Q: A proline in a surface loop, next to a tyrosine, marks this site on RelE, a toxin from an addiction module of Pseudomonadota. The binder is a nanobody, numbered sequentially along its chain and not by an antibody scheme.

The target sequence is: MARVEWTKHALKQLKSIPGNYRKAISEKISMLQRYPALVANLDIKKMAGGEGEFRMRVGDYRVIYRIENGEPVVITIQRIARRTSTTY

The starting nanobody is: EVQLVESGGGLVQPGGSLRLSCTASGMISEILYMGWYRQAPGNQRELAATISNKGRPYYADSVKGRFTISRDKNTVYLQMNSLKPEDTAVYYCHLLFTDRDNHVKAYWGQGTQVTVSS

The two are predicted to dock like this:
């Protein structure tokens, strides 16, 4: 459905995440690719600041992404942060 | 509470036209998407068309060129032209929106039957 793209920053962050959490994040991103049908099953907030960014929570991690509507819809994973840091 | 009110379904002959409408109401902070999915008997619910908050439409290949989606505020329309028997399905309005806490939520309409039969 949607095409998922990754910033260099987000890929580096993903590689540094322990394998069990990395698997959980990948599973939720797979659900996100079914956009918009499965979105209700995900813990998503729209971020303030007008940048068109969204935060998906997966355990202790926040996946920050943007959506561009088109054919196909493109979801760009901007960054992945752990809740123990100050992240928007 | 969020509600979706759908209308415009019915029975038409092949080559005919129908216009579906769906109005969203309730505790909605921002509409992100509205659209139409359809489900024929024995099949999974599939996308027909969506329209984003910026007005960009998105169509399934099976309806491209025949269906036109549009939106006016909280109401989405689906103009269905050149209808074929394979378009027979229950059409569900789908709303993706944010609540007052900016949580992203989805809501489905009750469905409206479209039957294309000679």
């Amino acid at each position: 459905m949607a095409r998922v793209e990754w910033t260099k920053h987000a890929l580096k962050q993903l590689k540094s995440i322990p394998g069990n959490y990395r698997k959980a994040i990948s599973e939720k991103i797979s659900m996100l690719q079914r956009y918009p049908a499965l979105v209700a099953n995900l813990d998503i907030k729209k971020m303030a600041g007008g940048e068109g960014e969204f935060r998906m929570r997966v355990g202790d991690y926040r996946v920050i992404y943007r959506i561009e509507n088109g054919e196909p819809v493109v979801i760009t994973i901007q960054r992945i942060a752990r809740r123990t840091s100050t992240t928007y | 509470e969020v509600q979706l009110v759908e209308s415009g379904g019915g029975l038409v002959q092949p080559g005919g036209s129908l216009r579906l409408s769906c109005t969203a109401s309730g505790m909605i902070s921002e509409i992100l998407y509205m659209g139409w999915y359809r489900q024929a008997p024995g099949n999974q619910r599939e996308l027909a068309a969506t329209i984003s908050n910026k007005g960009r439409p998105y169509y399934a290949d099976s309806v491209k060129g025949r269906f036109t989606i549009s939106r006016d505020k909280n109401t989405v329309y689906l103009q269905m032209n050149s209808l074929k028997p394979e378009d027979t399905a229950v059409y569900y309005c789908h709303l993706l929106f944010t609540d007052r806490d900016n949580h992203v939520k989805a809501y489905w309409g009750q469905g409206t039957q479209v039957t294309v039969s000679s």

How do the two meet?

A: Every structure and effect described here is a model's prediction, plausible but unverified by experiment. The nanobody covers the target's loop around Tyr35 and Pro36, the strand residues Ile44, Lys45, Lys46 and Phe54, and a second loop from Asn69 to Glu71. Each mutation is made in the nanobody and judged against the baseline, the best design up to that point.

Q: What's the binding verdict on A106E?

A: Very favorable: predicted binding is much stronger. In CDR3, Ala106 rests against the target's Ala40. Glu106 instead lies along the target's Leu38 and hydrogen-bonds to its backbone. A carboxylate is a good partner for an exposed backbone NH, which probably explains the gain. This mutant becomes the baseline.

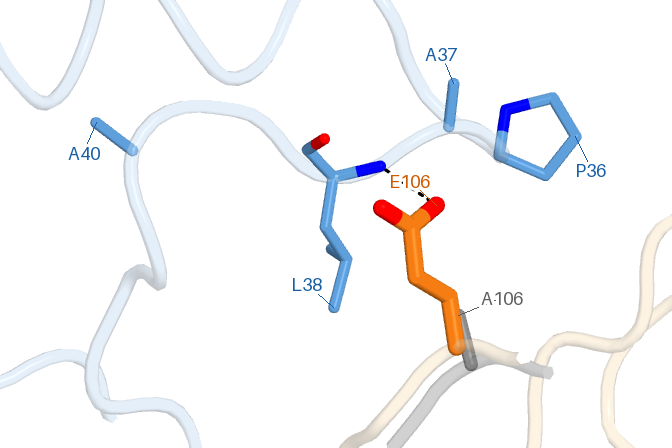
A106E near the target's Pro36, Ala37, Leu38 and Ala40, with the old side chain in gray, the new one in orange and target residues in blue. Only one of the repeated predictions is pictured each time, with dashes for its possible hydrogen bonds; some don't hold up in repeat predictions, and the text doesn't count them.

Q: How would you characterise the impact of E106S on the bound state?

A: The modelled bound state is greatly destabilised. Ser106 gives up the hydrogen bond and the contact with the target's Leu38, and only grazes Ala40. The nanobody's Tyr33 also loses touch with the target's Pro36. Serine can hydrogen-bond, but it seems too short to do so here. Glu106 stays.

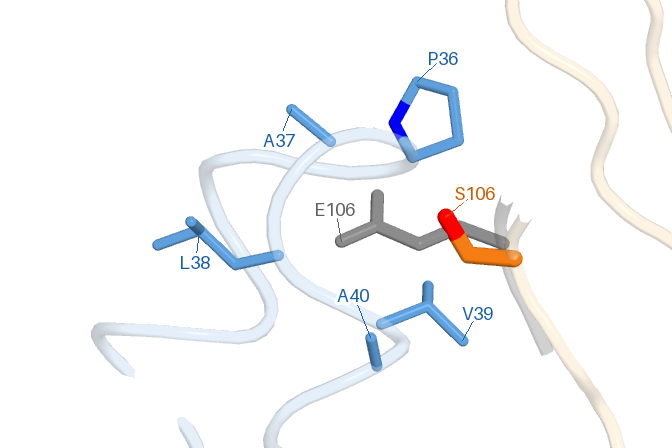
E106S beside the target's Leu38, Val39 and Ala40.

Q: Does H94L improve complementarity at the interface?

A: No, predicted binding worsens. Both histidine and leucine at this CDR3 position sit against the target's Pro36, so the contacts don't explain the loss. A flat ring may fit the proline better than a branched chain does. His94 is kept.

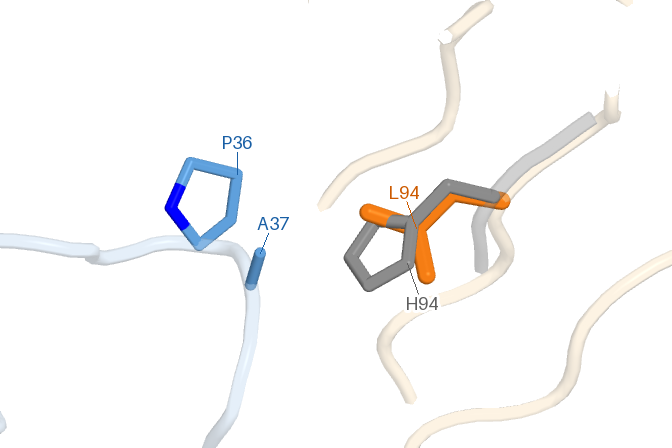
H94L next to the target's Pro36 and Ala37.

Q: Does Y33N confer improved recognition of the target?

A: Yes, predicted recognition improves greatly. Tyr33, in CDR1, touches the target's Tyr35, Pro36 and Asn69, and hydrogen-bonds to Asn69. Asn33 keeps only the Pro36 contact. Elsewhere, though, the nanobody's framework Tyr37 gains a hydrogen bond to the backbone of the target's Ala37, and its Ser52 meets Asn69. Removing the large ring may let the surrounding surface settle closer. Y33N joins the baseline.

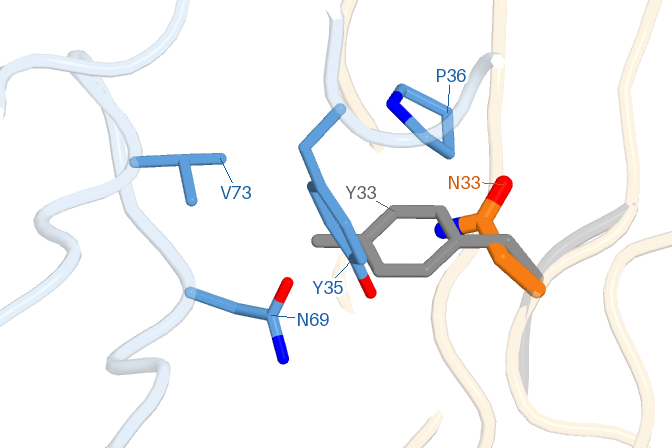
Y33N among the target's Tyr35, Pro36, Asn69 and Val73.

Q: What's the verdict on D101Y?

A: Indifferent: no real change in predicted binding. Asp101, in CDR3, only brushes the target's Lys45, and tyrosine does the same. The nanobody's Leu96 picks up a contact with the target's Leu38, to no evident benefit. The baseline keeps Asp101.

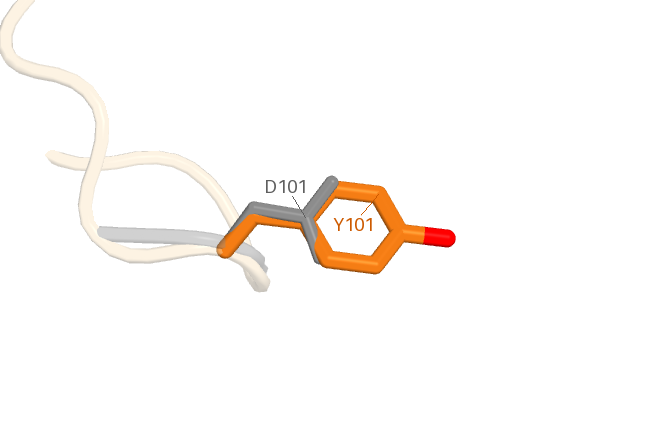
D101Y, with no target residue close enough to be drawn.

Q: How does S52T affect the bound state?

A: The computed bound state is essentially unaltered. Serine and threonine at this CDR2 position both lean on the target's Asn69. The extra methyl group appears to fit without finding a new partner, and Ser52 remains.

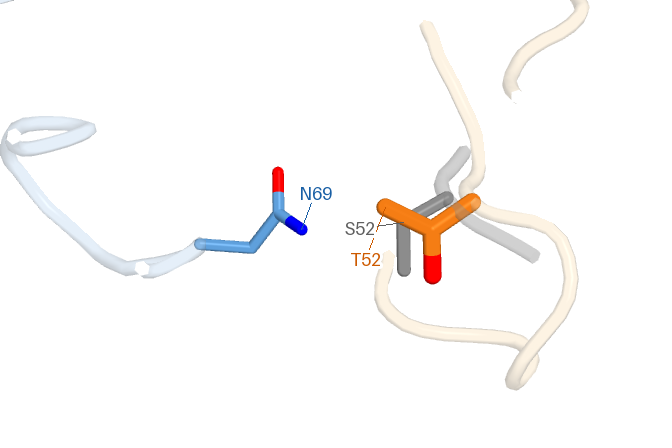
S52T beside the target's Asn69.

Q: Does Y58L improve complementarity?

A: Yes, predicted binding improves. Tyr58, in CDR2, lies against the target's Glu71, whereas Leu58 makes only glancing contact with Gly70 and Val73. Meanwhile the nanobody's Leu96 trades the target's Pro36 for Leu38. The smaller side chain may ease the fit against this loop, though the contacts offer no clear cause. Y58L is carried forward.

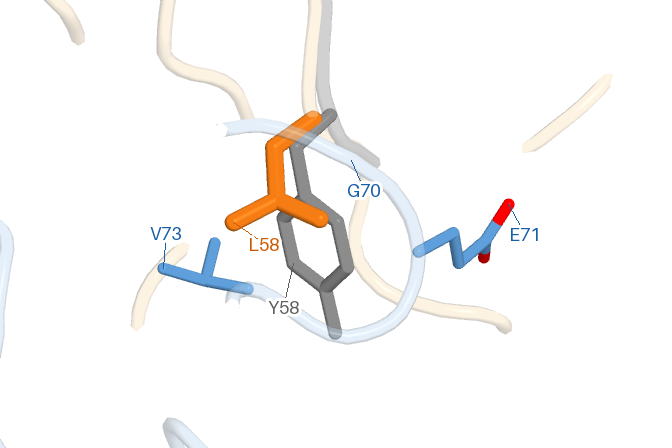
Y58L near the target's Gly70, Glu71 and Val73.

Q: Does L96E give better recognition of the target?

A: No, predicted recognition is far worse. Leu96, in CDR3, nestles against the target's Tyr35 and Leu38. Glu96 hydrogen-bonds to Tyr35 and touches Val39 in place of Leu38, and the nanobody's Val104 and Glu106 also reach Val39. However, its Tyr37 loses the bond to the target's Ala37, and its Thr50 leaves Pro36. Placing a charge among these largely nonpolar groups probably costs more than the new bonds repay. Leu96 stays.

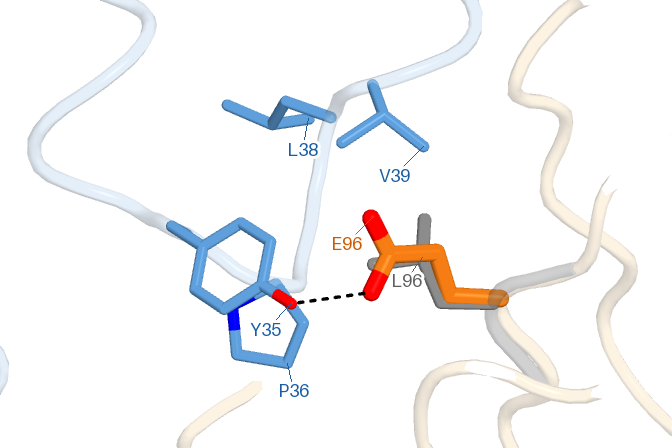
L96E among the target's Tyr35, Pro36, Leu38 and Val39.

Q: What's the binding verdict on T50A?

A: Indifferent: predicted binding holds about level. Thr50, in CDR2, rests on the target's Pro36, which alanine hardly reaches. The nanobody's Asn33 gains a hydrogen bond to the target's Tyr35, so either the changes offset each other or neither matters much. Thr50 is retained.

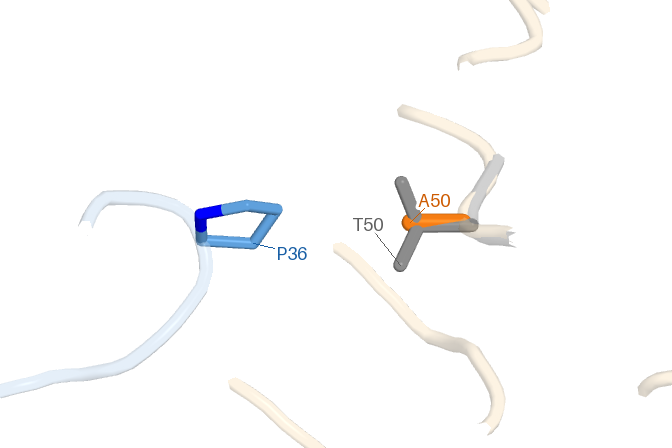
T50A next to the target's Pro36.

Q: How would you characterise the impact of L32K on the bound state?

A: The modelled bound state is strongly destabilised. Leu32, in CDR1, sits on the target's Phe54, and lysine still reaches that ring. But it brings a positive charge to a hydrophobic contact near the target's Lys46, which is the likely problem. The nanobody's Ser52 also slips off Asn69, while its Leu47 meets Pro36. The baseline keeps Leu32.

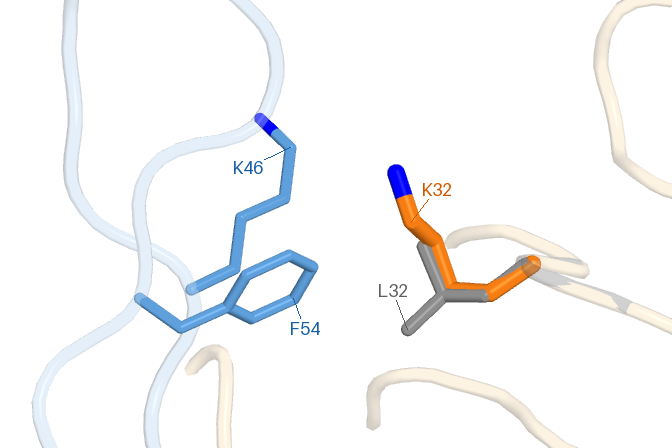
L32K near the target's Lys46 and Phe54.

Q: Does D101R improve complementarity at the interface?

A: No, predicted binding is unchanged. Arginine, like aspartate, only skims the target's Lys45. Reversing the charge to no effect suggests that this side chain mostly faces solvent. Asp101 stays.

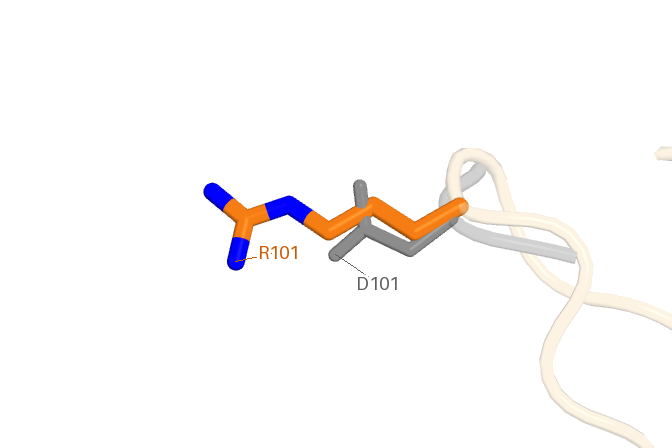
D101R, with no target residue near enough to appear.

Q: Does N102E confer improved recognition?

A: No, predicted recognition is unaffected. This CDR3 residue hydrogen-bonds to the target's Lys46 backbone to backbone, which glutamate does just as asparagine does. The new carboxylate forms no salt bridge with the lysine, and Asn102 remains.

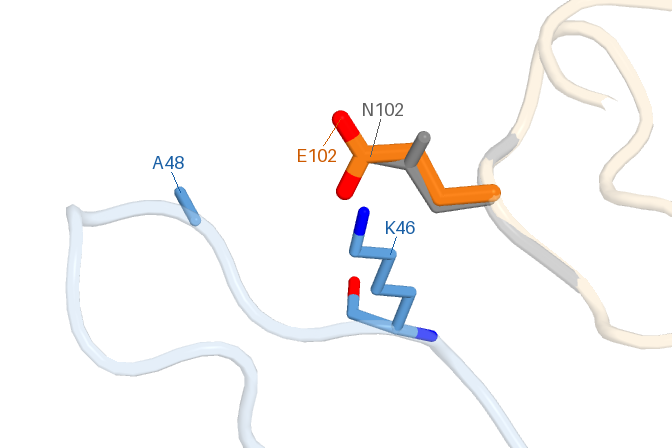
N102E beside the target's Lys46 and Ala48.

Q: What's the verdict on H103Y?

A: Indifferent: no real change is predicted. His103, in CDR3, lies against the target's Lys45, and tyrosine takes over the same contact. The larger ring seems to add nothing useful, so the baseline keeps histidine.

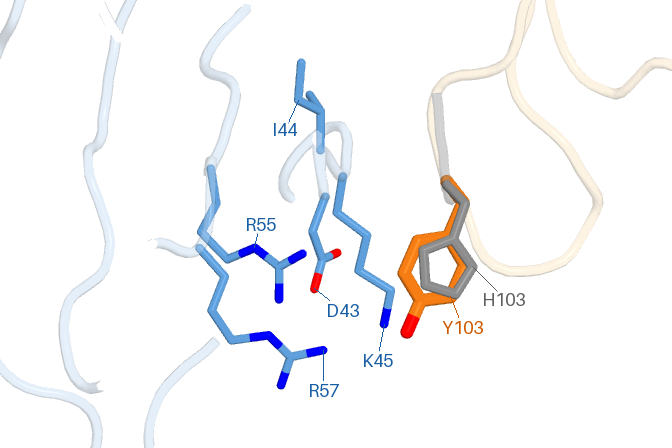
H103Y near the target's Asp43, Ile44, Lys45, Arg55 and Arg57.

Q: What does D101S do to the bound state?

A: It leaves the computed bound state much as it is. Serine has the same marginal contact with the target's Lys45 as aspartate. Acidic, basic, aromatic and small polar residues all fare alike here, as expected at the fringe of an interface. Asp101 is kept.

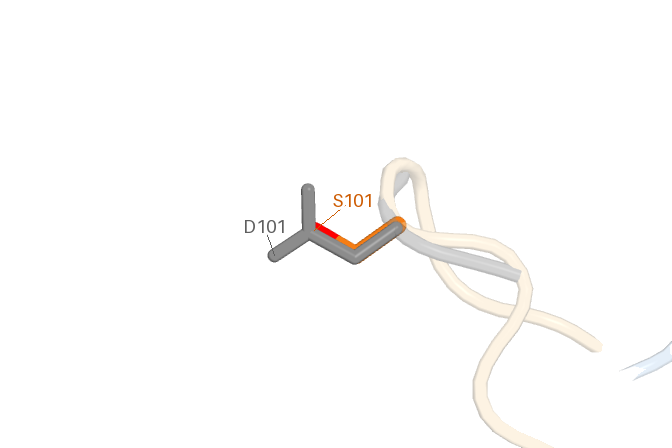
D101S, with no target residue within drawing range.

Q: Does R56F improve complementarity with the target?

A: No, predicted binding stays about the same. Arginine and phenylalanine at this CDR2 position both cover the target's Asn69 and Gly70, so the positive charge appears dispensable. The nanobody's Leu47 gains a contact with Pro36 and its Ser52 loses one with Asn69, with no net effect. Arg56 stays.

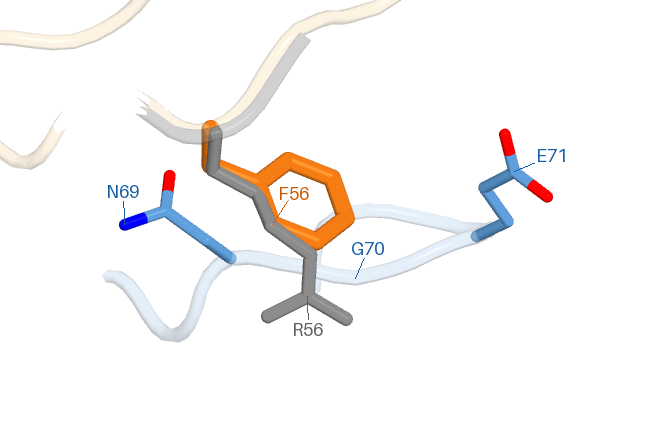
R56F against the target's Asn69, Gly70 and Glu71.

Q: Does N33F confer improved recognition of the target?

A: No, predicted recognition worsens sharply. Where Asn33 touches just the target's Pro36, phenylalanine also reaches Tyr35 and Asn69, much as the original tyrosine does. The nanobody's Leu96 regains Pro36, but its Thr50 and His94 lose that proline and its Ser52 loses Asn69. Both aromatic residues do far worse than asparagine, which suggests that a big ring here props the surfaces apart. Asn33 is retained.

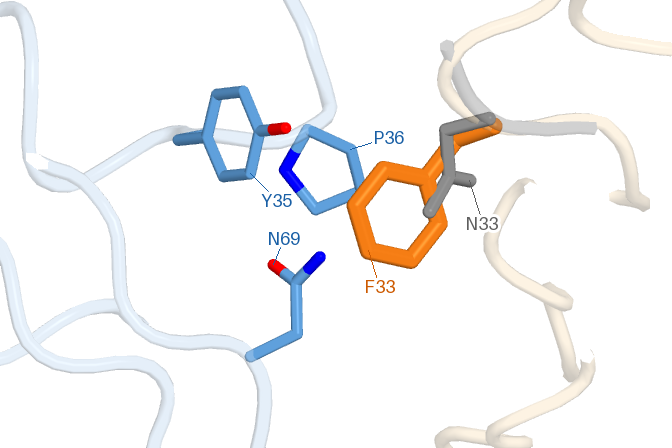
N33F among the target's Tyr35, Pro36 and Asn69.

Q: What's the binding verdict on E106Y?

A: Very unfavorable: predicted binding is much weaker. Tyrosine keeps the contact with the target's Leu38 but not glutamate's hydrogen bond to its backbone. The nanobody's His94 comes away from Pro36, and new contacts from its Leu47 to Pro36 and its Leu58 to Glu71 don't compensate. Alanine, serine and tyrosine all lack that hydrogen bond and all fare poorly, so it is probably what sets glutamate apart. Glu106 stays.

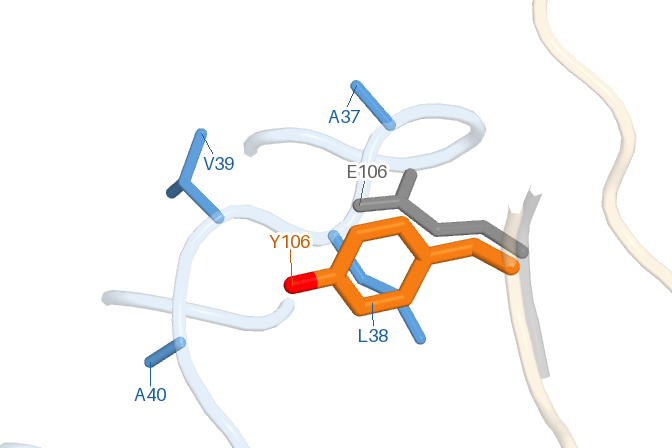
E106Y beside the target's Ala37, Leu38, Val39 and Ala40.

Q: How would you characterise the impact of H103K on the bound state?

A: The modelled bound state is effectively unaltered. Lysine swaps histidine's firmer contact with the target's Lys45 for light ones with Asp43, Ile44 and Lys45, and forms no salt bridge to the aspartate. As with tyrosine, the choice of side chain seems to matter little. His103 remains.

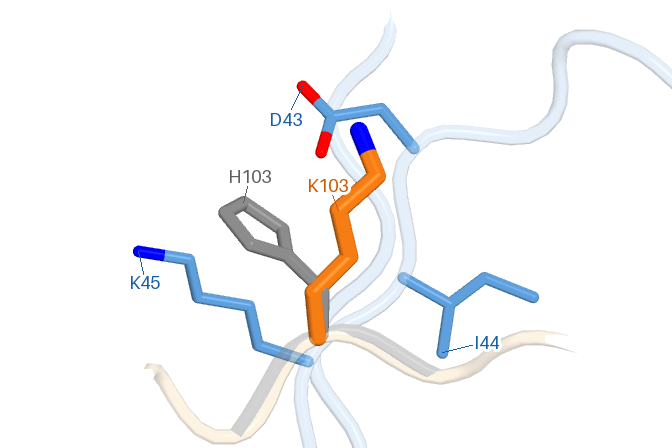
H103K alongside the target's Asp43, Ile44 and Lys45.

Q: Does T50S improve complementarity at the interface?

A: No, predicted binding is unchanged. Without threonine's methyl group, serine scarcely reaches the target's Pro36, and the nanobody's Asn33 again gains a hydrogen bond to the target's Tyr35. This mirrors the alanine mutant, and the baseline keeps Thr50.

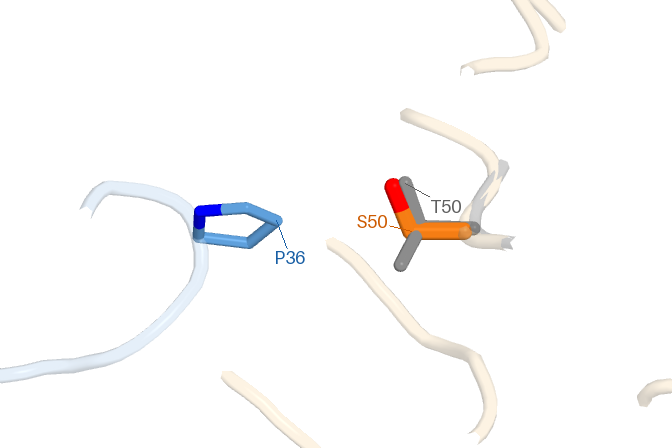
T50S next to the target's Pro36.

Q: Which design comes out best overall?

A: The one carrying A106E, Y33N and Y58L. It is predicted to bind far better than the starting nanobody, and its interface is modelled with confidence.

Its sequence is: EVQLVESGGGLVQPGGSLRLSCTASGMISEILNMGWYRQAPGNQRELAATISNKGRPLYADSVKGRFTISRDKNTVYLQMNSLKPEDTAVYYCHLLFTDRDNHVKEYWGQGTQVTVSS

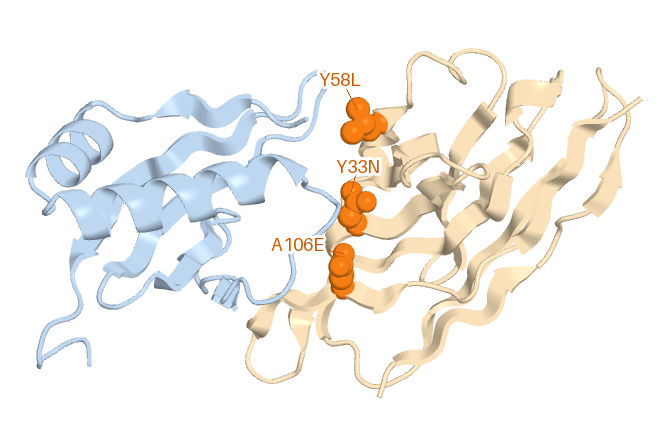
The whole final complex, with the target in pale blue, the nanobody in pale orange and the side chains that differ from the start as orange spheres.

Q: What does this target want from a binder?

A: The predictions favor a close fit around the target's loop from Tyr35 to Leu38. On the nanobody, that means glutamate at 106 to bond with the Leu38 backbone, a compact residue such as asparagine at 33, and histidine over leucine at 94, against Pro36. They favor hydrophobic leucines at 96, on the target's Tyr35 and Leu38, and at 32, on its Phe54. Near the target's Gly70, leucine is preferred to tyrosine at 58.

Other modelled contacts come from nanobody residues that no mutant changes, so their worth is untested. Tyr37 bonds to the backbone of the target's Ala37, Val104 pairs with the backbone of Ile44 and touches Phe54, and Glu30 and Lys64 form salt bridges with the target's Lys46 and Glu71, respectively. Nanobody positions 50, 52, 56 and 101 to 103 tolerate the substitutions tried, with no predicted gain.

The predictions argue against a large aromatic ring at 33, lysine at 32, glutamate at 96, and any replacement at 106 that gives up the backbone hydrogen bond. Extra contacts from a single side chain are a poor guide here, because they can come at the expense of its neighbours' fit.